The target is a putative bacterial tRNA (cytidine(34)-2'-O)-methyltransferase.

Target sequence: MPLNIVLVEPEIPQNTGNIVRTCAATGSRLHLVRPLGFSVEDKYLKRSGLDYWNLVDITYYDSFDELREKYKDGLFYYATTKAKKTHSDVEYKDNTFIVFGKETKGLPESLLNANKEYCIRIPMVDIEAARSLNLANSVSIVVYEGLRQLKYPNMR

Starting antibody Fv, numbered sequentially along each chain: VH: QVQLQQSGPRLVRPSQTLSLTCAISGDSITNPDSEWSWIRQSPSRGLEWLGRTEYEGSFTNEYAVSVKSRITVNPDTSRNQFTLQLNSVTPEDTALYYCARVHVDDDGVFSEYWGQGTLVTVSS VL: QSALTQPASVSGSPGQSITISCTGTSSDKEWYQSVTWYQQHPDKAPKVLLYYSIFRPSGVSSRFSGSKSGNTASLTISGLQAEDQADYHCSSYLPDEGDVFGGGTKLTVL

All complexes here are modeled, and the binding outcomes are predictions drawn from them, not measurements.

The first variant is VL S53N, in CDR-L2, where the serine has no stable contact with the target. Where S53N is made, predicted affinity climbs. The asparagine hydrogen-bonds to the backbone of target G37, and VL Q33 settles against target F38. The longer side chain probably reaches a loop that serine cannot. This variant becomes the parent sequence.

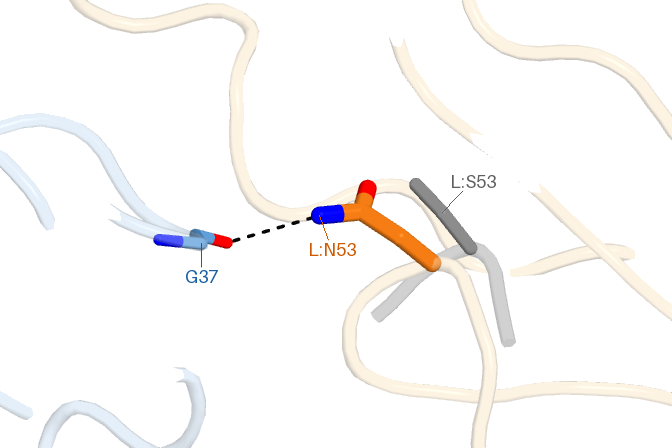
VL S53N beside target G37, with the old side chain gray, the new one orange and target residues blue. Dashes in these pictures mark polar contacts in a single prediction; the discussion ignores those that don't recur across predictions.

VL W31D replaces a CDR-L1 tryptophan that grazes target S39 and E41. Once W31D is in the sequence, affinity is expected to be about unchanged. The aspartate finds no steady partner. VH E54 and E56 gain salt bridges to target K43 and R47, respectively, while VH E35 and D107 lose contacts, so the changes may cancel. The parent sequence stays.

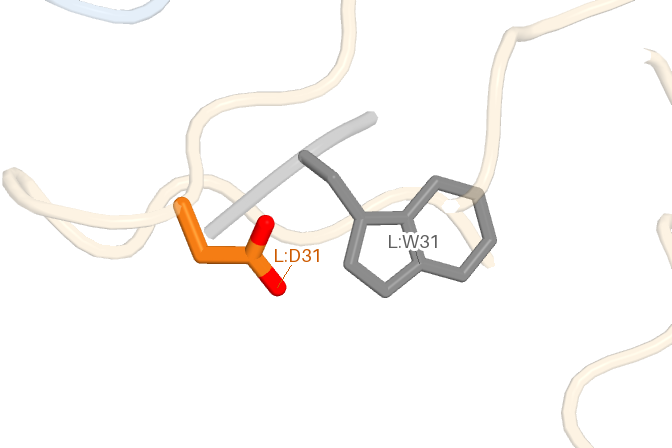
VL W31D, with the old binder overlaid on the new pose and no target residue near enough to draw.

VH D107S removes a CDR-H3 aspartate that hydrogen-bonds to target N134. According to the prediction, this variant binds much as the parent sequence does. Serine only brushes target I12, Q14, N15 and N134, suggesting that the hydrogen bond contributes little. The mutation is not kept.

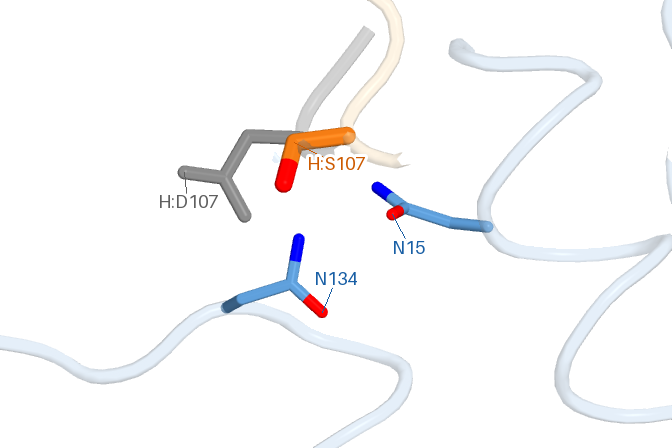
VH D107S with target N15 and N134.

VL E30L changes a CDR-L1 glutamate that has a backbone hydrogen bond with target S39. In this binder, E30L reduces predicted binding. Leucine makes no lasting contact, VL Q33 leaves target F38, and VL Y93 leaves target K43. New links from VH E56 to target R47 and from the VL Y32 backbone to target S39 apparently do not compensate. E30 stays.

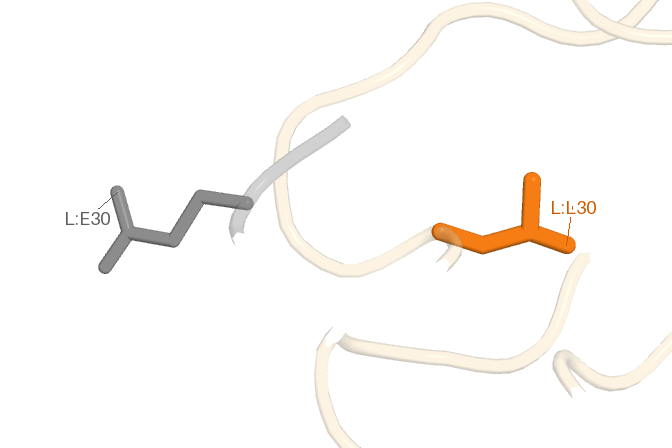
VL E30L, with the old binder superposed on the new pose and no target residue within drawing range.

VH V102I enlarges a CDR-H3 valine in glancing contact with target Y44. Judged against the parent sequence, the variant's modeled hold is neither firmer nor looser. Isoleucine touches Y44 just as lightly, so the extra carbon seems to bury nothing useful. Valine is retained.

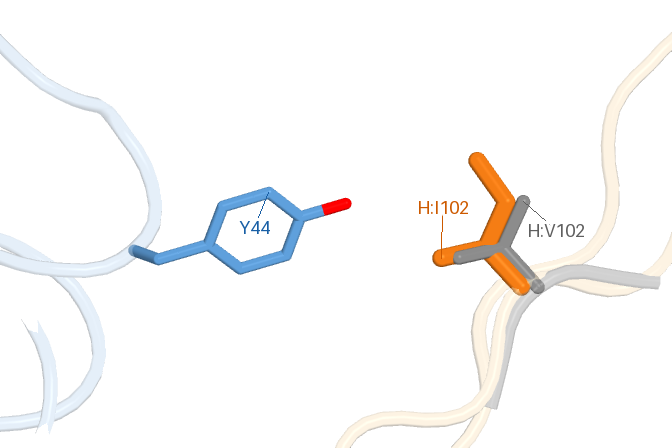
VH V102I with target Y44.

VH D107N neutralizes the aspartate that bonds to target N134. Where D107N is made, computed affinity is essentially preserved. Asparagine keeps the hydrogen bond. Taken with the serine variant, this suggests that the charge is dispensable here. The parent sequence is unchanged.

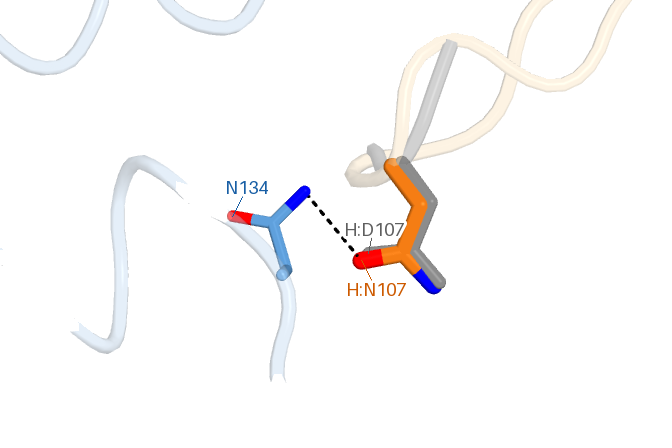
VH D107N with target N134.

VL S34F puts an aromatic ring in place of a CDR-L1 serine that hydrogen-bonds to target D42. Once S34F is in the sequence, affinity is predicted to be far lower. No reliable binding pose emerges, so new contacts cannot be read. Phenylalanine lacks the hydroxyl and may be too bulky for the site. The mutation is dropped.

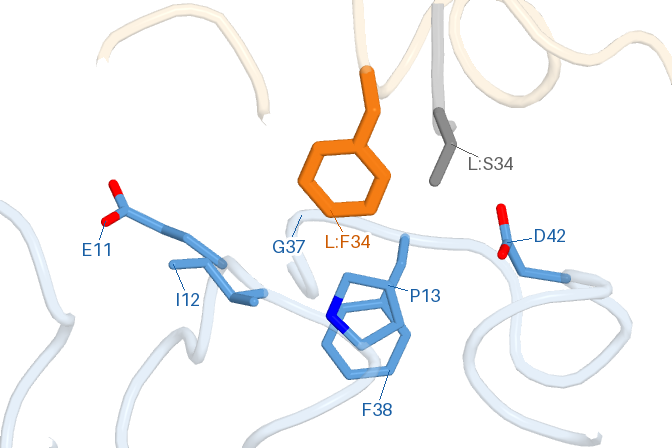
VL S34F with target E11, I12, P13, G37, F38 and D42.

VH V104L lengthens a CDR-H3 valine that rests against target Y44. According to the prediction, this variant binds worse than the parent sequence. Leucine contacts target Q14 as well as Y44, but VL Y52 loses its hydrogen bond to Q14. The larger side chain may disturb its neighbors, and it is not carried forward.

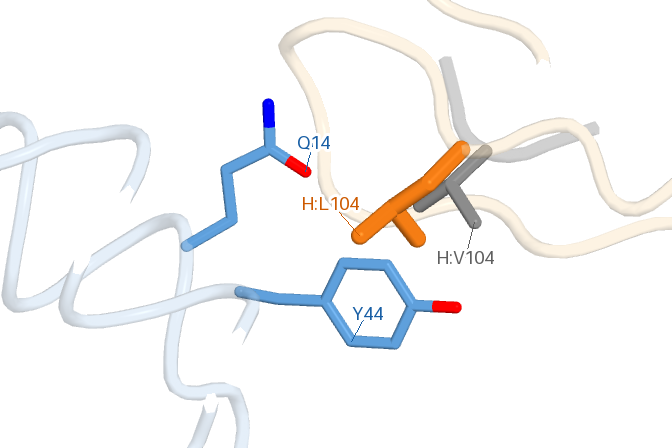
VH V104L with target Q14 and Y44.

VL Y32E replaces a CDR-L1 tyrosine with no consistent target contact. In this binder, Y32E boosts predicted binding. The glutamate lies against target S39 and pairs with it backbone to backbone, while VL Q33 trades its contact with target F38 for a hydrogen bond to S39. No salt bridge appears, so the benefit may lie in how the loop is seated. Y32E joins the parent sequence.

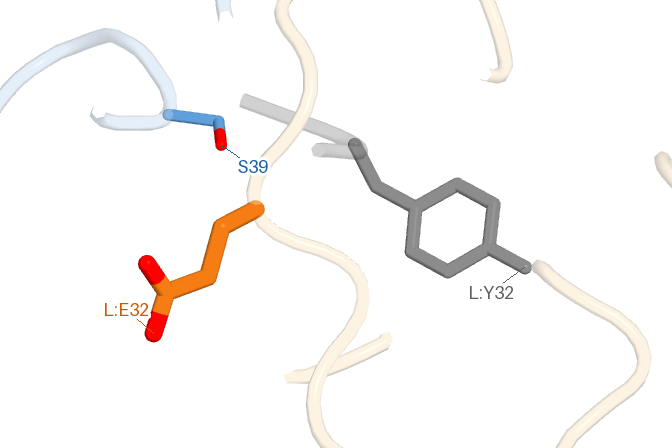
VL Y32E with target S39.

VH E56R reverses the charge of a CDR-H2 residue that only skims target R47. Judged against the parent sequence, the variant's computed hold is firmer. The new arginine lies against R47 despite their like charges. Arginines can stack, and the salt bridges from VH E35 and E54 to R47 may offset the repulsion. The mutation is kept.

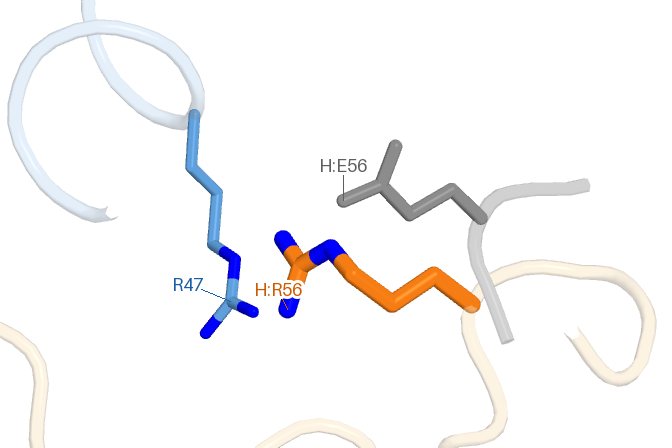
VH E56R with target R47.

VH V104F swaps the valine beside target Y44 for an aromatic residue. Where V104F is made, predicted affinity slips. Like leucine, phenylalanine meets both Q14 and Y44 of the target. VH D105 and VL Y52 gain contacts, but VH E35 no longer presses against target Y44, VH D107 releases target N134, and VL Y52 leaves target I12. Extra bulk again seems to unsettle the surroundings, and valine stays.

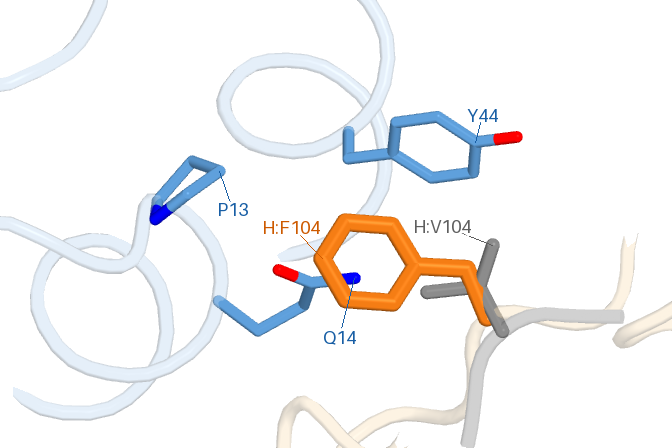
VH V104F with target P13, Q14 and Y44.

VH R52Y and VL Y93D come together. The CDR-H2 arginine sits near the like-charged target K43, and the CDR-L3 tyrosine has no steady contact in the current parent sequence. Once both are in the sequence, affinity is expected to be higher. VH Y52 hydrogen-bonds to K43, VL D93 has no stable partner, and some packing with target I12 and Y44 is lost. Trading repulsion for a hydrogen bond is a plausible cause, but neither mutation is tested alone. Both are carried forward.

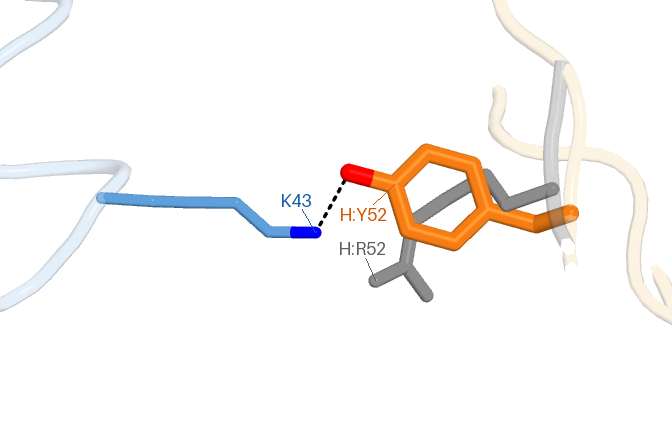
VH R52Y with target K43.

VH D107S returns in this newer background, where the aspartate still bonds to target N134. According to the prediction, the variant binds about as well as the parent sequence. Serine again makes only faint contacts, and VL Y52 regains target I12. The position still appears tolerant, and D107 remains.

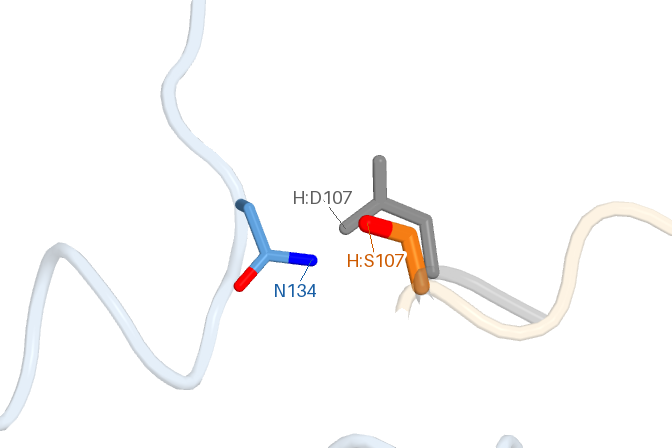
VH D107S with target N134.

VH E35Q is paired with VL Q33E. The CDR-H1 glutamate forms salt bridges with target K43 and R47 and hydrogen-bonds to target Y44, while the CDR-L1 glutamine leans on target S39. In this binder, the pair sharply reduces predicted binding. VH Q35 hydrogen-bonds to K43 and Y44 and touches R47, but its salt bridges are gone, as is the bond from VH Y52 to K43. VL E33 still meets S39. The lost charge pairing is the likelier cause, though the effects are not separated. Neither mutation is kept.

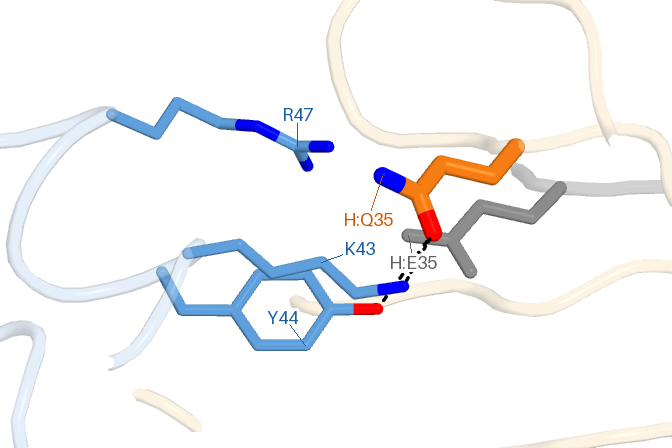
VH E35Q with target K43, Y44 and R47.

VL Y52V shrinks a CDR-L2 tyrosine that lies across target P13 and Q14 and hydrogen-bonds to Q14. Judged against the parent sequence, the variant's predicted hold is far looser. The modeled pose is too uncertain to interpret, but valine presumably replaces neither the ring's surface nor its hydroxyl. Tyrosine stays.

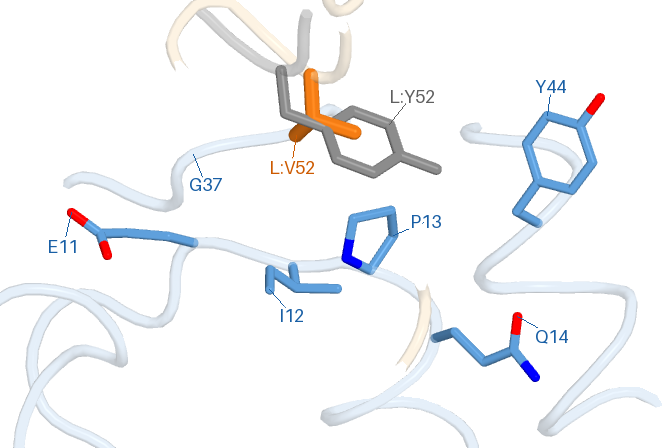
VL Y52V with target E11, I12, P13, Q14, G37 and Y44.

The best design carries VH R52Y and E56R with VL Y32E, S53N and Y93D. It is predicted to bind far better than the start, with a confidently modeled interface.

Final sequence: VH: QVQLQQSGPRLVRPSQTLSLTCAISGDSITNPDSEWSWIRQSPSRGLEWLGYTEYRGSFTNEYAVSVKSRITVNPDTSRNQFTLQLNSVTPEDTALYYCARVHVDDDGVFSEYWGQGTLVTVSS VL: QSALTQPASVSGSPGQSITISCTGTSSDKEWEQSVTWYQQHPDKAPKVLLYYNIFRPSGVSSRFSGSKSGNTASLTISGLQAEDQADYHCSSDLPDEGDVFGGGTKLTVL

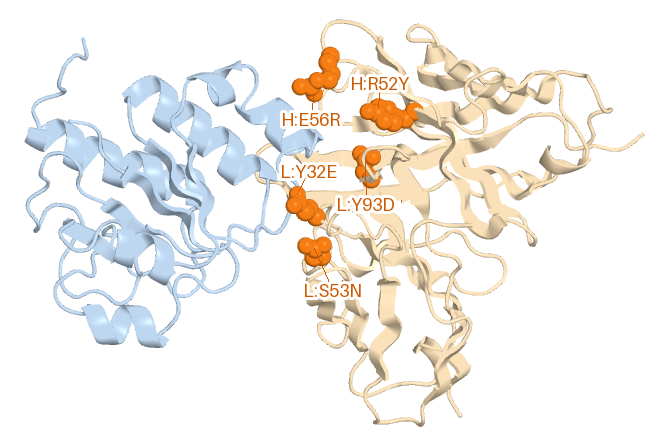
The final complex, with the target pale blue, the binder pale orange and side chains that differ from the start as orange spheres.

At the target's helical K43, Y44 and R47, the predictions favor acidic side chains at VH 35 and 54, arginine at VH 56 and a compact valine at VH 104. They also favor a hydrogen-bonding tyrosine over arginine at VH 52, at least alongside VL D93.

Along target E11 to Q14, the favored design offers the aromatic VL Y52 and F55 and the hydrophobic VL I54, though only Y52 is tested. From target G37 to D42, the predictions prefer polar partners: VL N53 for the G37 backbone, VL E30 and E32 by S39, and a small serine at VL 34.

VH 102, VH 107 and VL 31 tolerate the substitutions tried without gaining from them. The changes to avoid are added bulk at VH 104 or VL 34, leucine at VL 30, loss of the VL Y52 ring, and neutralizing VH E35 together with an acid at VL 33.